The binder, an antibody Fv, covered a largely helical, acid-rich surface of a SnoaL-like domain-containing protein, together with adjoining loops and strands.

Target sequence: MSPFDGVSPEQFIADFMTSFTDEIVRGEEDPGPIVDRYYTPDMIQIADGVRIDRDKLIAHIRPVRKNLTHYRLEVHEALASGNRIAARFTLHGQMRKKAVATEVHFFGELAADGRMSRAHQLTRALPTGQGGQGGQPAPGKEEA

Starting design: VH: EVQLVESGGGLVQPGGSLRLSCAASGFSISYSIMTWVRQAPGKGLEWVSVIYRGGGAKYADSVKGRFTISRHNSKNTLFLQMNSLRAEDTAVYYCARRYDDSDFDVWGQGTTVTVSS VL: DIQMTQSPSSLSASVGDRVTITCRASQSIYDDLNWYQQKPGKAPKLLIFAASSLHTGAPSRFSGSGSGTDFTLTISSLQPEDFATYYCQQTYRSFRTTFGQGTKLEIK

The two are predicted to dock like this:
Amino acid sequence: MSPFDGVSPEQFIADFMTSFTDEIVRGEEDPGPIVDRYYTPDMIQIADGVRIDRDKLIAHIRPVRKNLTHYRLEVHEALASGNRIAARFTLHGQMRKKAVATEVHFFGELAADGRMSRAHQLTRALPTGQGGQGGQPAPGKEEA
Amino acid sequence: EVQLVESGGGLVQPGGSLRLSCAASGFSISYSIMTWVRQAPGKGLEWVSVIYRGGGAKYADSVKGRFTISRHNSKNTLFLQMNSLRAEDTAVYYCARRYDDSDFDVWGQGTTVTVSS
Amino acid sequence: DIQMTQSPSSLSASVGDRVTITCRASQSIYDDLNWYQQKPGKAPKLLIFAASSLHTGAPSRFSGSGSGTDFTLTISSLQPEDFATYYCQQTYRSFRTTFGQGTKLEIK
Repeated sequence: MSPFDGVSPEQFIADFMTSFTDEIVRGEEDPGPIVDRYYTPDMIQIADGVRIDRDKLIAHIRPVRKNLTHYRLEVHEALASGNRIAARFTLHGQMRKKAVATEVHFFGELAADGRMSRAHQLTRALPTGQGGQGGQPAPGKEEA
Repeated sequence: EVQLVESGGGLVQPGGSLRLSCAASGFSISYSIMTWVRQAPGKGLEWVSVIYRGGGAKYADSVKGRFTISRHNSKNTLFLQMNSLRAEDTAVYYCARRYDDSDFDVWGQGTTVTVSS
Repeated sequence: DIQMTQSPSSLSASVGDRVTITCRASQSIYDDLNWYQQKPGKAPKLLIFAASSLHTGAPSRFSGSGSGTDFTLTISSLQPEDFATYYCQQTYRSFRTTFGQGTKLEIK
């Protein structure tokens, strides 16, 4: 059973990233249960060469909650094959006074229940209105 | 076309219960952040509840413990179960899709709930 | 909760007028403020997000300004379709978003 049945790859990645980001950024509860609803317990993400497991992802949520005030995802393209998804998208964000934008090239693997088990991404900071530097991270975003 | 249609509003006595429905078309509700917002007669907008992709839910303090947001993915339908209704719950209830950081990009037409003895 | 106070509560104006509506937050919300337009019997429609960014499809005669606690929505040249009620909304940090009480803009 494909975890993408009935949903375009673009829609899937947009909804996954937007829902996770909003729940971790705006929530007040312990981040562990939130992460567990989106990622498998054995998840591994490689972000710009940095290995992120579940515990490291959880540890970084508090700084994101403190500093991120606005977030918008713009999906450019996505492809899926079997349980894998590849996408290119831009994260637009507001870190207090600073506008930031980051283009992300993303490869992911999903469990049958739609949770992410593996991810690999490379990022590129985009020019903004000079209020901010760098980009808002993807889901798992405290490492960027 | 992306569309939301609310139903299930009506007249109910204080202490009663009512379940609102919001049928979605043109997109899958199962992956979206879905929200209820209400508007009392002659008043402004008040956020009521949100449900996230993974099933996590949040509520306004005024309704917490009395209202439950849920969805049925195979029916592509969002619900708001309202229990222990009070006069101050009288409002038009809108469902809305959240596209981004609290930006509500698709709204239903609303359904009216009147709580009166 | 963060309270949002709009002024004026209602306003009469003529087509072609420049119209200004204000919104004040009970604490600093930086630029985490949206503006919506609502016509009678219709759901609200987003006009401005992040205090000053025009939403796709909103007319260019709408503009927003401000940060911190004081915000302004401006309509540079009022059109017949702009007679509506306008709401500000804070989106600062928490899931607990709040709206202003609204400003009704009526034809003079």

Residues are numbered sequentially along each chain, not by an antibody scheme. All structures and binding changes were computed, and none was confirmed by measurement. Each variant was built on, and compared with, the best design so far, called the incumbent.

## Variant 1

Applied to the starting design, heavy-chain Asp101→Tyr/light-chain Phe95→Ile was predicted to be neutral for binding. In CDR-H3, Asp101 had grazed target Tyr71, whereas tyrosine rested against target Arg72. In CDR-L3, isoleucine preserved the phenylalanine's contact with target Arg26. Neither substitution was kept.

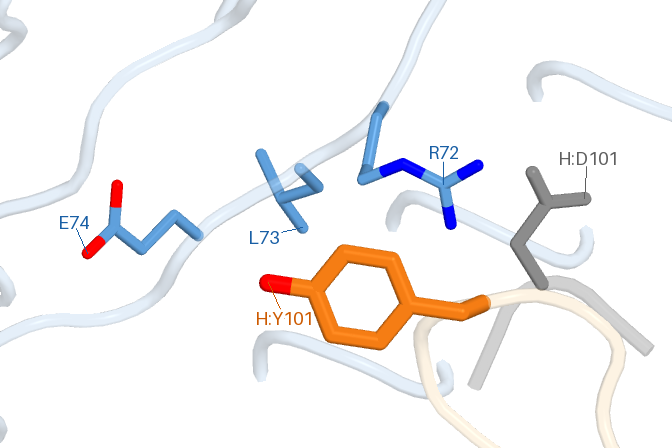
Heavy-chain Asp101→Tyr near target Arg72 and Glu74, with the old side chain gray, the new one orange and target residues blue. Throughout, dashed lines are the polar contacts of just the one model drawn; the discussion ignores those that don't recur across predictions.

## Variant 2

With heavy-chain Tyr52→Trp/Gly54→Arg and light-chain Arg93→Asp, predicted association was strongly disfavored. No reliable complex emerged. Tyr52, in CDR-H2, had hydrogen-bonded to target Asp22, and Arg93 to the backbone of target Arg65. Both bonds were put at risk, while Gly54's replacement brought positive charge toward target Arg37.

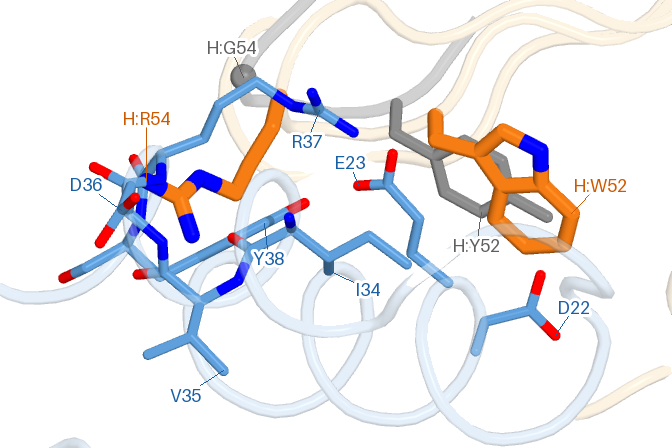
Heavy-chain Tyr52→Trp/Gly54→Arg, overlaid on the earlier complex near target Asp22, Glu23 and Arg37.

## Variant 3

Heavy-chain Gly56→Leu/Asp103→Phe was expected to make recognition deteriorate sharply. The binder could not be placed with confidence. Gly56 had lain just within reach of target Glu23 and Arg37, where leucine may have lacked room; Asp103 had made no lasting contact.

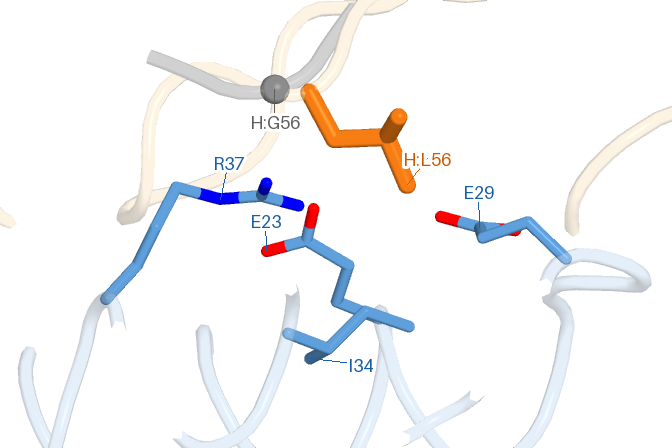
Heavy-chain Gly56→Leu, overlaid on the earlier complex near target Glu23 and Arg37.

## Variant 4

When heavy-chain Tyr31→Phe/Tyr52→Trp/Gly54→Lys was introduced, predicted binding declined steeply. Again no dependable structure resulted. Phenylalanine was a conservative replacement beside target Val7 and Phe12, so suspicion fell on the features shared with variant 2: tryptophan at 52 and a long cation at 54.

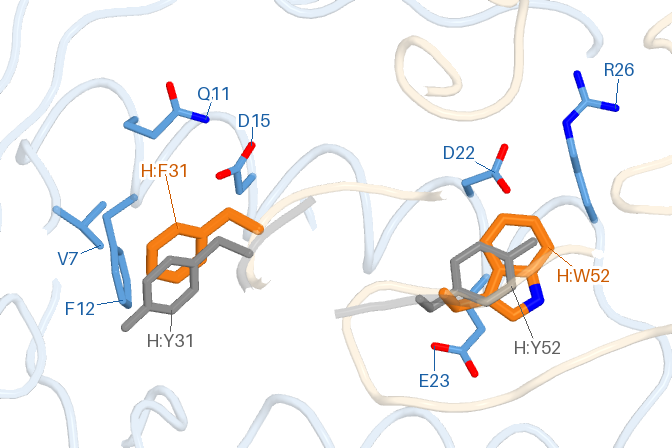
Heavy-chain Tyr31→Phe/Tyr52→Trp, overlaid on the earlier complex near target Val7, Phe12 and Asp22.

## Variant 5

Heavy-chain Ser32→Pro/Asp101→Leu was predicted to be highly beneficial, and this variant became the incumbent. Proline settled against target Asp15, which serine had only brushed, and may have stiffened CDR-H1. Leucine reached target Ala14, Glu74 and Val75, replacing a scarcely engaged carboxylate with nonpolar surface. The gain could not be apportioned between them.

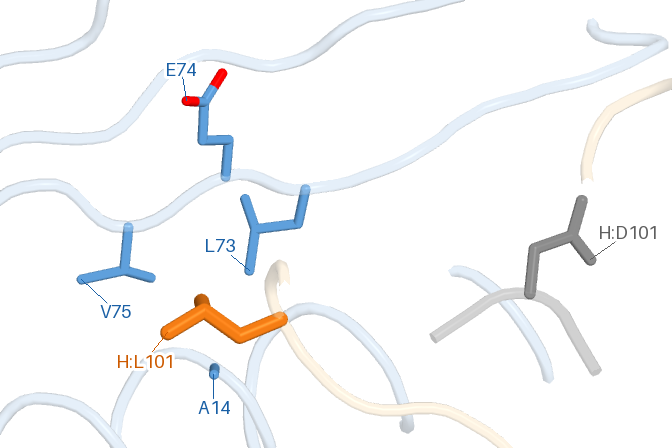
Heavy-chain Asp101→Leu among target Ala14, Glu74 and Val75.

## Variant 6

For the binder carrying heavy-chain Tyr31→Leu/Arg53→Ile/Asp100→Ser, modelled association was favored, making it the new incumbent. Leu31 retained contacts with target Val7, Phe12 and Asp15, though it lost a hydrogen bond to the target Pro3 backbone. Ile53 gave up arginine's reach to target Phe12, Phe16 and Gly114 but kept the backbone bond to Ser19 and the contact with Tyr38. Ser100 lightly met target Thr18. Removing an idle negative charge near an acidic helix plausibly helped.

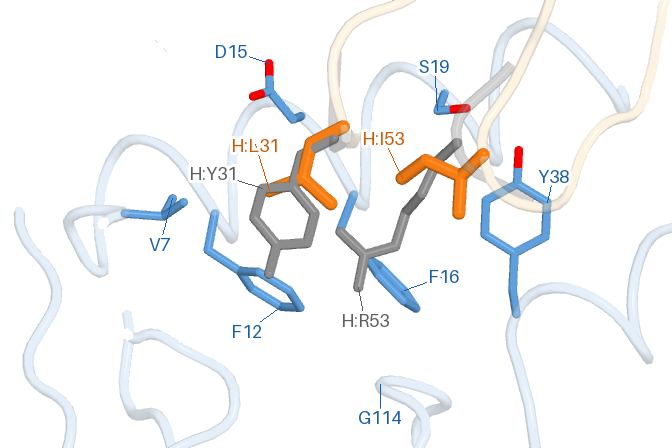
Heavy-chain Arg53→Ile/Tyr31→Leu near target Val7, Phe12, Ser19 and Tyr38.

## Variant 7

Heavy-chain Arg98→His/light-chain Phe49→Val was expected to weaken recognition greatly. Arg98, in CDR-H3, had formed a salt bridge with target Asp22 despite the nearby positive charge of target Arg26. Histidine, shorter and mostly uncharged, lost that bridge, a likely cost. Framework position 49 had no persistent target contact with either residue.

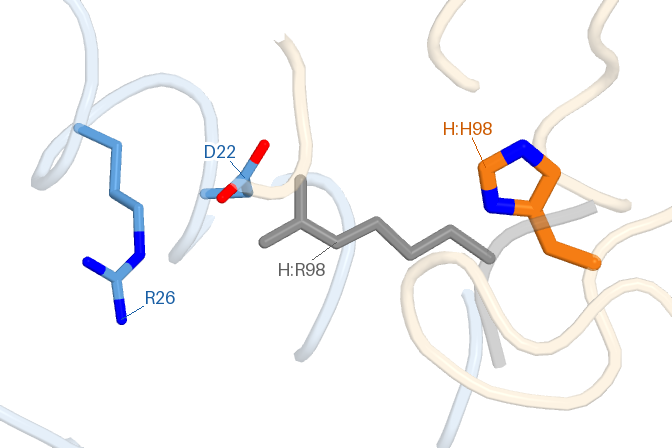
Heavy-chain Arg98→His beside target Asp22 and Arg26.

## Variant 8

With light-chain Phe49→Gly/Arg93→Tyr introduced, predicted binding fell markedly. Arg93 had donated hydrogen bonds to the backbone of target Arg65 and Lys66; tyrosine lay against target Arg26 instead. The binder moved, breaking the salt bridge from heavy-chain Lys58 to target Glu29. Removing Phe49 might also have deprived neighboring loops of support.

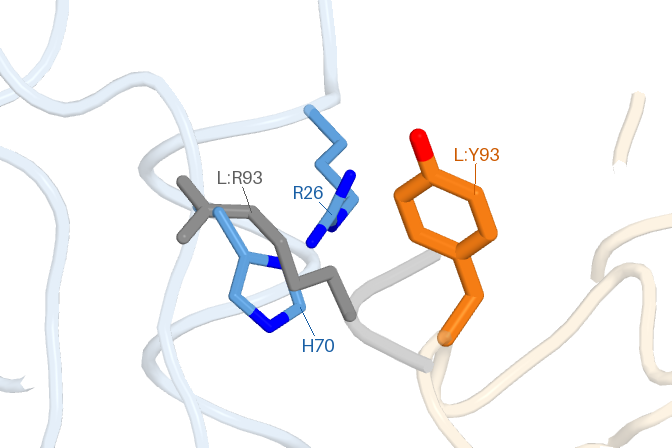
Light-chain Arg93→Tyr near target Arg26 and His70.

## Variant 9

Light-chain Ser94→Tyr/Arg96→Glu was predicted to be severely detrimental. Ser94's backbone bond to target Arg26 gave way to tyrosine contacts with target Thr18 and Asp22 as the binder repositioned. Reversing the charge at 96 removed a salt bridge to target Glu28, probably a poor exchange on this acidic surface.

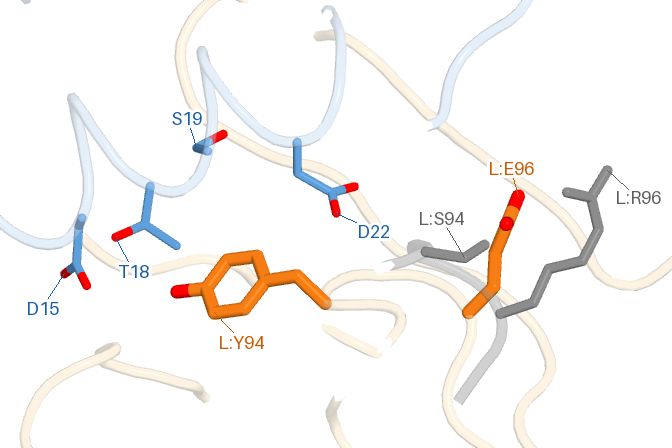
Light-chain Ser94→Tyr/Arg96→Glu near target Thr18 and Asp22.

## Variant 10

For heavy-chain Ser28→Tyr/Leu31→Val/Gly54→Gln, computed association was far less favorable than for the incumbent. Tyr28 reached target Gly6, the shorter Val31 exchanged target Phe12 for Gln11, and Gln54 pressed against target Arg37 and Tyr38. The new contacts did not explain the loss, although Gly54 had again been replaced.

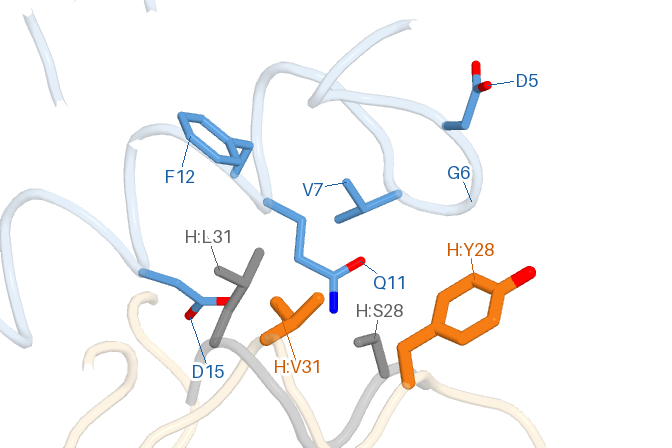
Heavy-chain Leu31→Val/Ser28→Tyr near target Gly6, Val7 and Phe12.

## Variant 11

Under heavy-chain Gly54→Ala/Arg98→Asn/Leu101→Asp, recognition was expected to deteriorate greatly. Ala54 touched target Arg37 and Tyr38, while Asn98 abandoned the bridge to target Asp22. Leu101 had by then only skimmed target Arg72. Aspartate there paired with target Arg26 but also approached Asp22, so repulsion may have offset the new attraction.

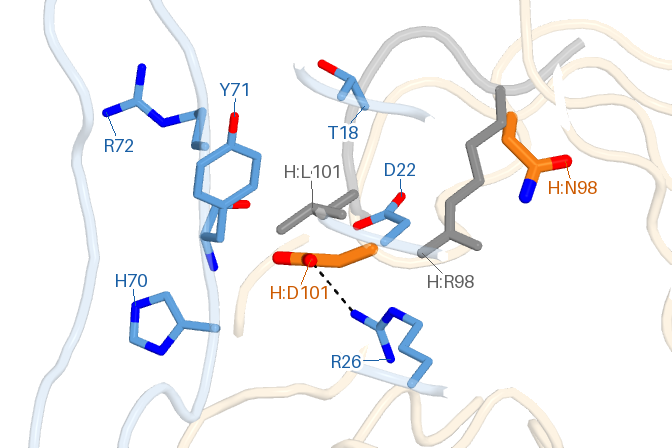
Heavy-chain Leu101→Asp/Arg98→Asn near target Asp22, Arg26 and Arg72.

## Variant 12

When heavy-chain Pro32→Lys and light-chain Asp32→Ser/Ala50→Leu were introduced, predicted binding declined. Lys32 gained a salt bridge to target Asp15, and Leu50 reached target Arg72. However, light-chain Ser32 lost aspartate's hydrogen bond to target His70. That loss, or the removal of proline's rigidity, may have outweighed the gains.

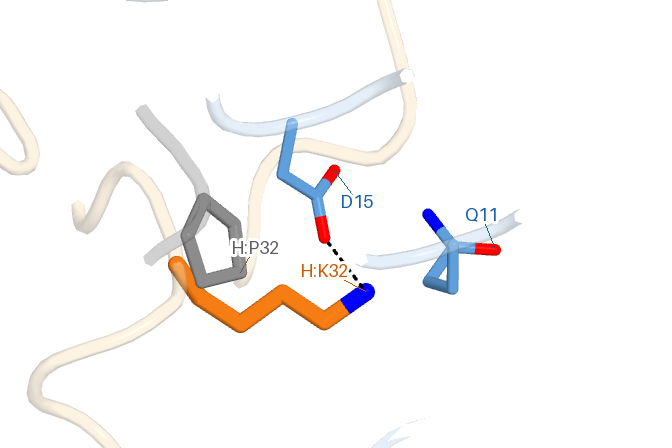
Heavy-chain Pro32→Lys beside target Gln11 and Asp15.

## Variant 13

Heavy-chain Pro32→Glu with light-chain Asp31→Asn/Asp32→Asn was predicted to be strongly detrimental. No trustworthy binding geometry was found. Glutamate put negative charge where proline had met target Asp15, and the asparagines neutralized two CDR-L1 residues beside target His70. Either effect could have contributed.

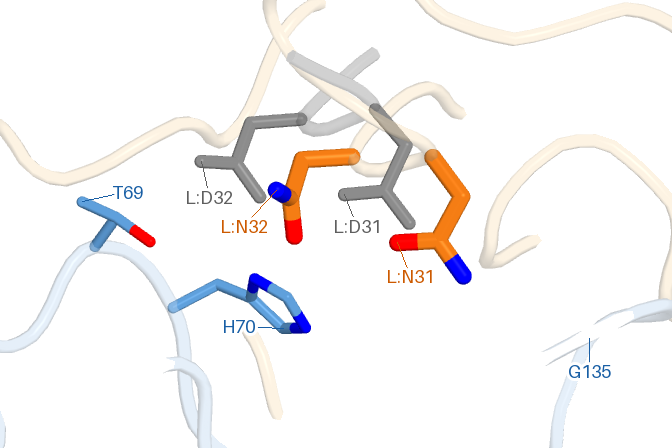
Light-chain Asp32→Asn/Asp31→Asn near target Thr69 and His70.

## Variant 14

For the binder carrying heavy-chain Ile33→Ser/light-chain Asp31→Ser, modelled association was on par with the incumbent, which was retained. In a shifted complex, Ser33 traded isoleucine's packing against target Thr18, Ser19 and Asp22 for hydrogen bonds to target Asp15 and Ser19, apparently an even exchange. Light-chain position 31 lost only a marginal contact with target His70.

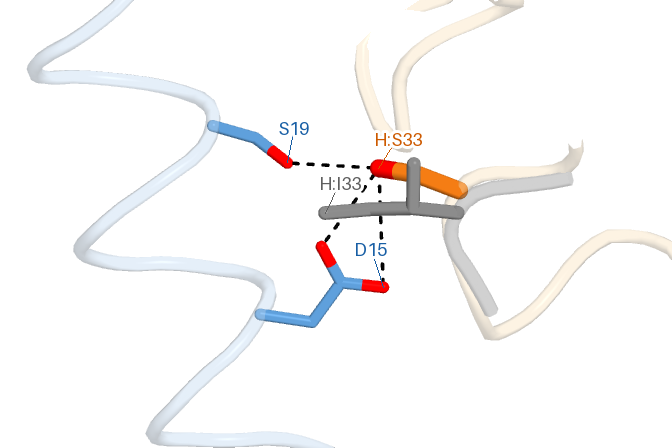
Heavy-chain Ile33→Ser beside target Asp15 and Ser19.

## Variant 15

Light-chain Ser94→Ile/Phe95→Leu/Arg96→Gln was expected to impair recognition. The binder reoriented, and position 94 lost its backbone bond to target Arg26. Leu95 still met Arg26, but neither it nor Gln96 engaged target Glu28 as their predecessors had. As in variant 9, this suggested a role for Ser94, Arg96 or both.

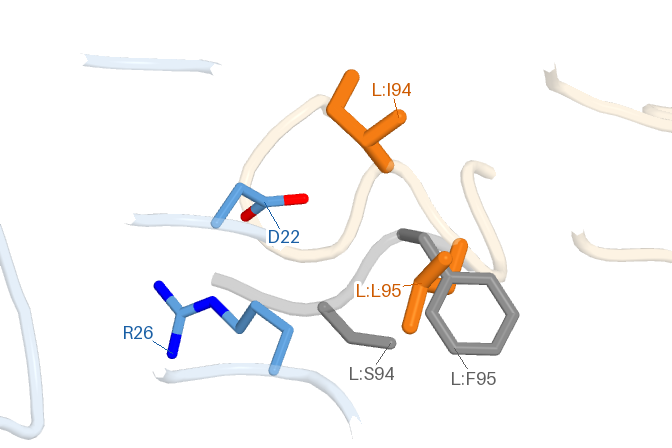
Light-chain Phe95→Leu/Ser94→Ile near target Asp22 and Arg26.

## Variant 16

With heavy-chain Tyr52→Phe/Ser102→Leu and light-chain Thr91→Leu, predicted binding dropped sharply. No credible complex was obtained. Phenylalanine lacked the hydroxyl through which Tyr52 bonded to target Asp22, a plausible cause. However, Thr91 had made a backbone bond to target Arg26, and the previously unengaged position 102 had also grown.

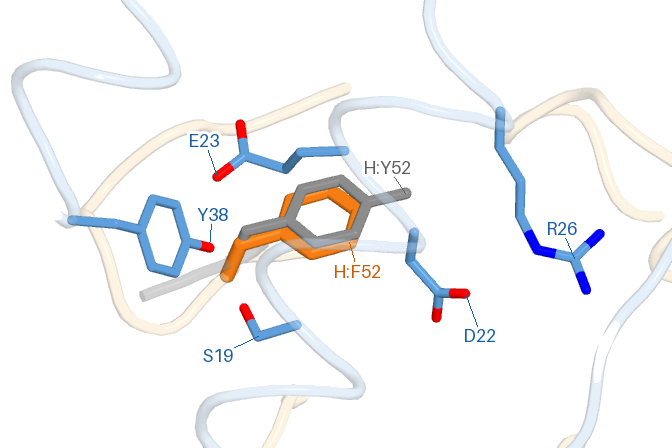
Heavy-chain Tyr52→Phe near target Ser19, Asp22 and Glu23.

## Variant 17

Applied to the incumbent, heavy-chain Ser28→Thr/Lys58→Tyr was predicted to be beneficial and was kept. Tyr58 replaced lysine's salt bridge to target Glu29 with hydrogen bonds to both Glu23 and Glu29, and lay against Glu23. Thr28 made no lasting contact, so tyrosine seemed the likelier contributor. The binder also shifted, drawing heavy-chain Ile33 away from target Thr18 and Asp22 and bringing heavy-chain Tyr99 onto target Val7.

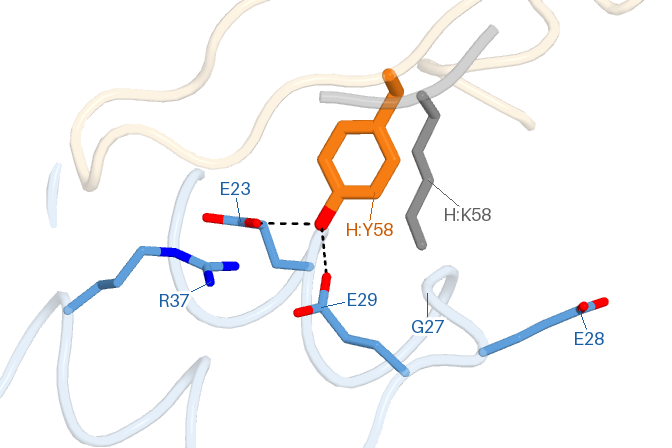
Heavy-chain Lys58→Tyr near target Glu23 and Glu29.

## What the predictions favored

Variant 17 was the best design overall, with a confidently modelled interface and predicted binding far better than at the start. It carried heavy-chain Ser28→Thr/Tyr31→Leu/Ser32→Pro/Arg53→Ile/Lys58→Tyr/Asp100→Ser/Asp101→Leu and an unchanged light chain.

Final design: VH: EVQLVESGGGLVQPGGSLRLSCAASGFTISLPIMTWVRQAPGKGLEWVSVIYIGGGAYYADSVKGRFTISRHNSKNTLFLQMNSLRAEDTAVYYCARRYSLSDFDVWGQGTTVTVSS VL: DIQMTQSPSSLSASVGDRVTITCRASQSIYDDLNWYQQKPGKAPKLLIFAASSLHTGAPSRFSGSGSGTDFTLTISSLQPEDFATYYCQQTYRSFRTTFGQGTKLEIK

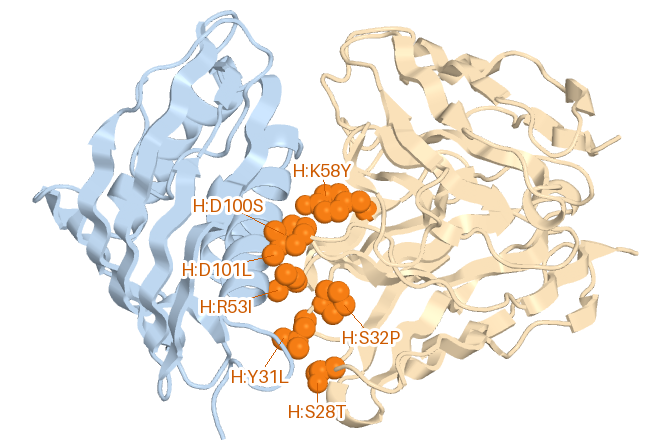
The final complex, with the target pale blue, the binder pale orange and side chains that differ from the start as orange spheres.

Because substitutions came in groups, preferences at single positions remained inferences. Against the target's acidic residues, the predictions favored hydroxyl groups: heavy-chain Tyr52 and light-chain Ser94 for Asp22, heavy-chain Tyr58 for Glu23 and Glu29, and heavy-chain Ser100 for Asp15. Aliphatic side chains suited the surface alongside, with heavy-chain Leu31 on target Val7, Ile53 on target Asp15 and Ser19, and Leu101 on target Gln11 and Ala14. Heavy-chain position 32 fared best as proline.

The light chain supplied carboxylates, Asp31 and Asp32, for target Arg72, with Asp32 also bonding to target His70. Its aromatic Tyr30, Tyr92 and Phe95 together covered target Arg26, Thr69 and His70.

Every variant that replaced heavy-chain Tyr52, Gly54 or Arg98, or light-chain Asp32, Arg93, Ser94 or Arg96, was predicted to bind less well, although the three arginines were not among the final contacts. The predictions thus favored preserving these residues, avoiding any side chain at heavy-chain position 54, beside target Arg37 and Tyr38, and keeping added negative charge away from target Asp15 and Asp22.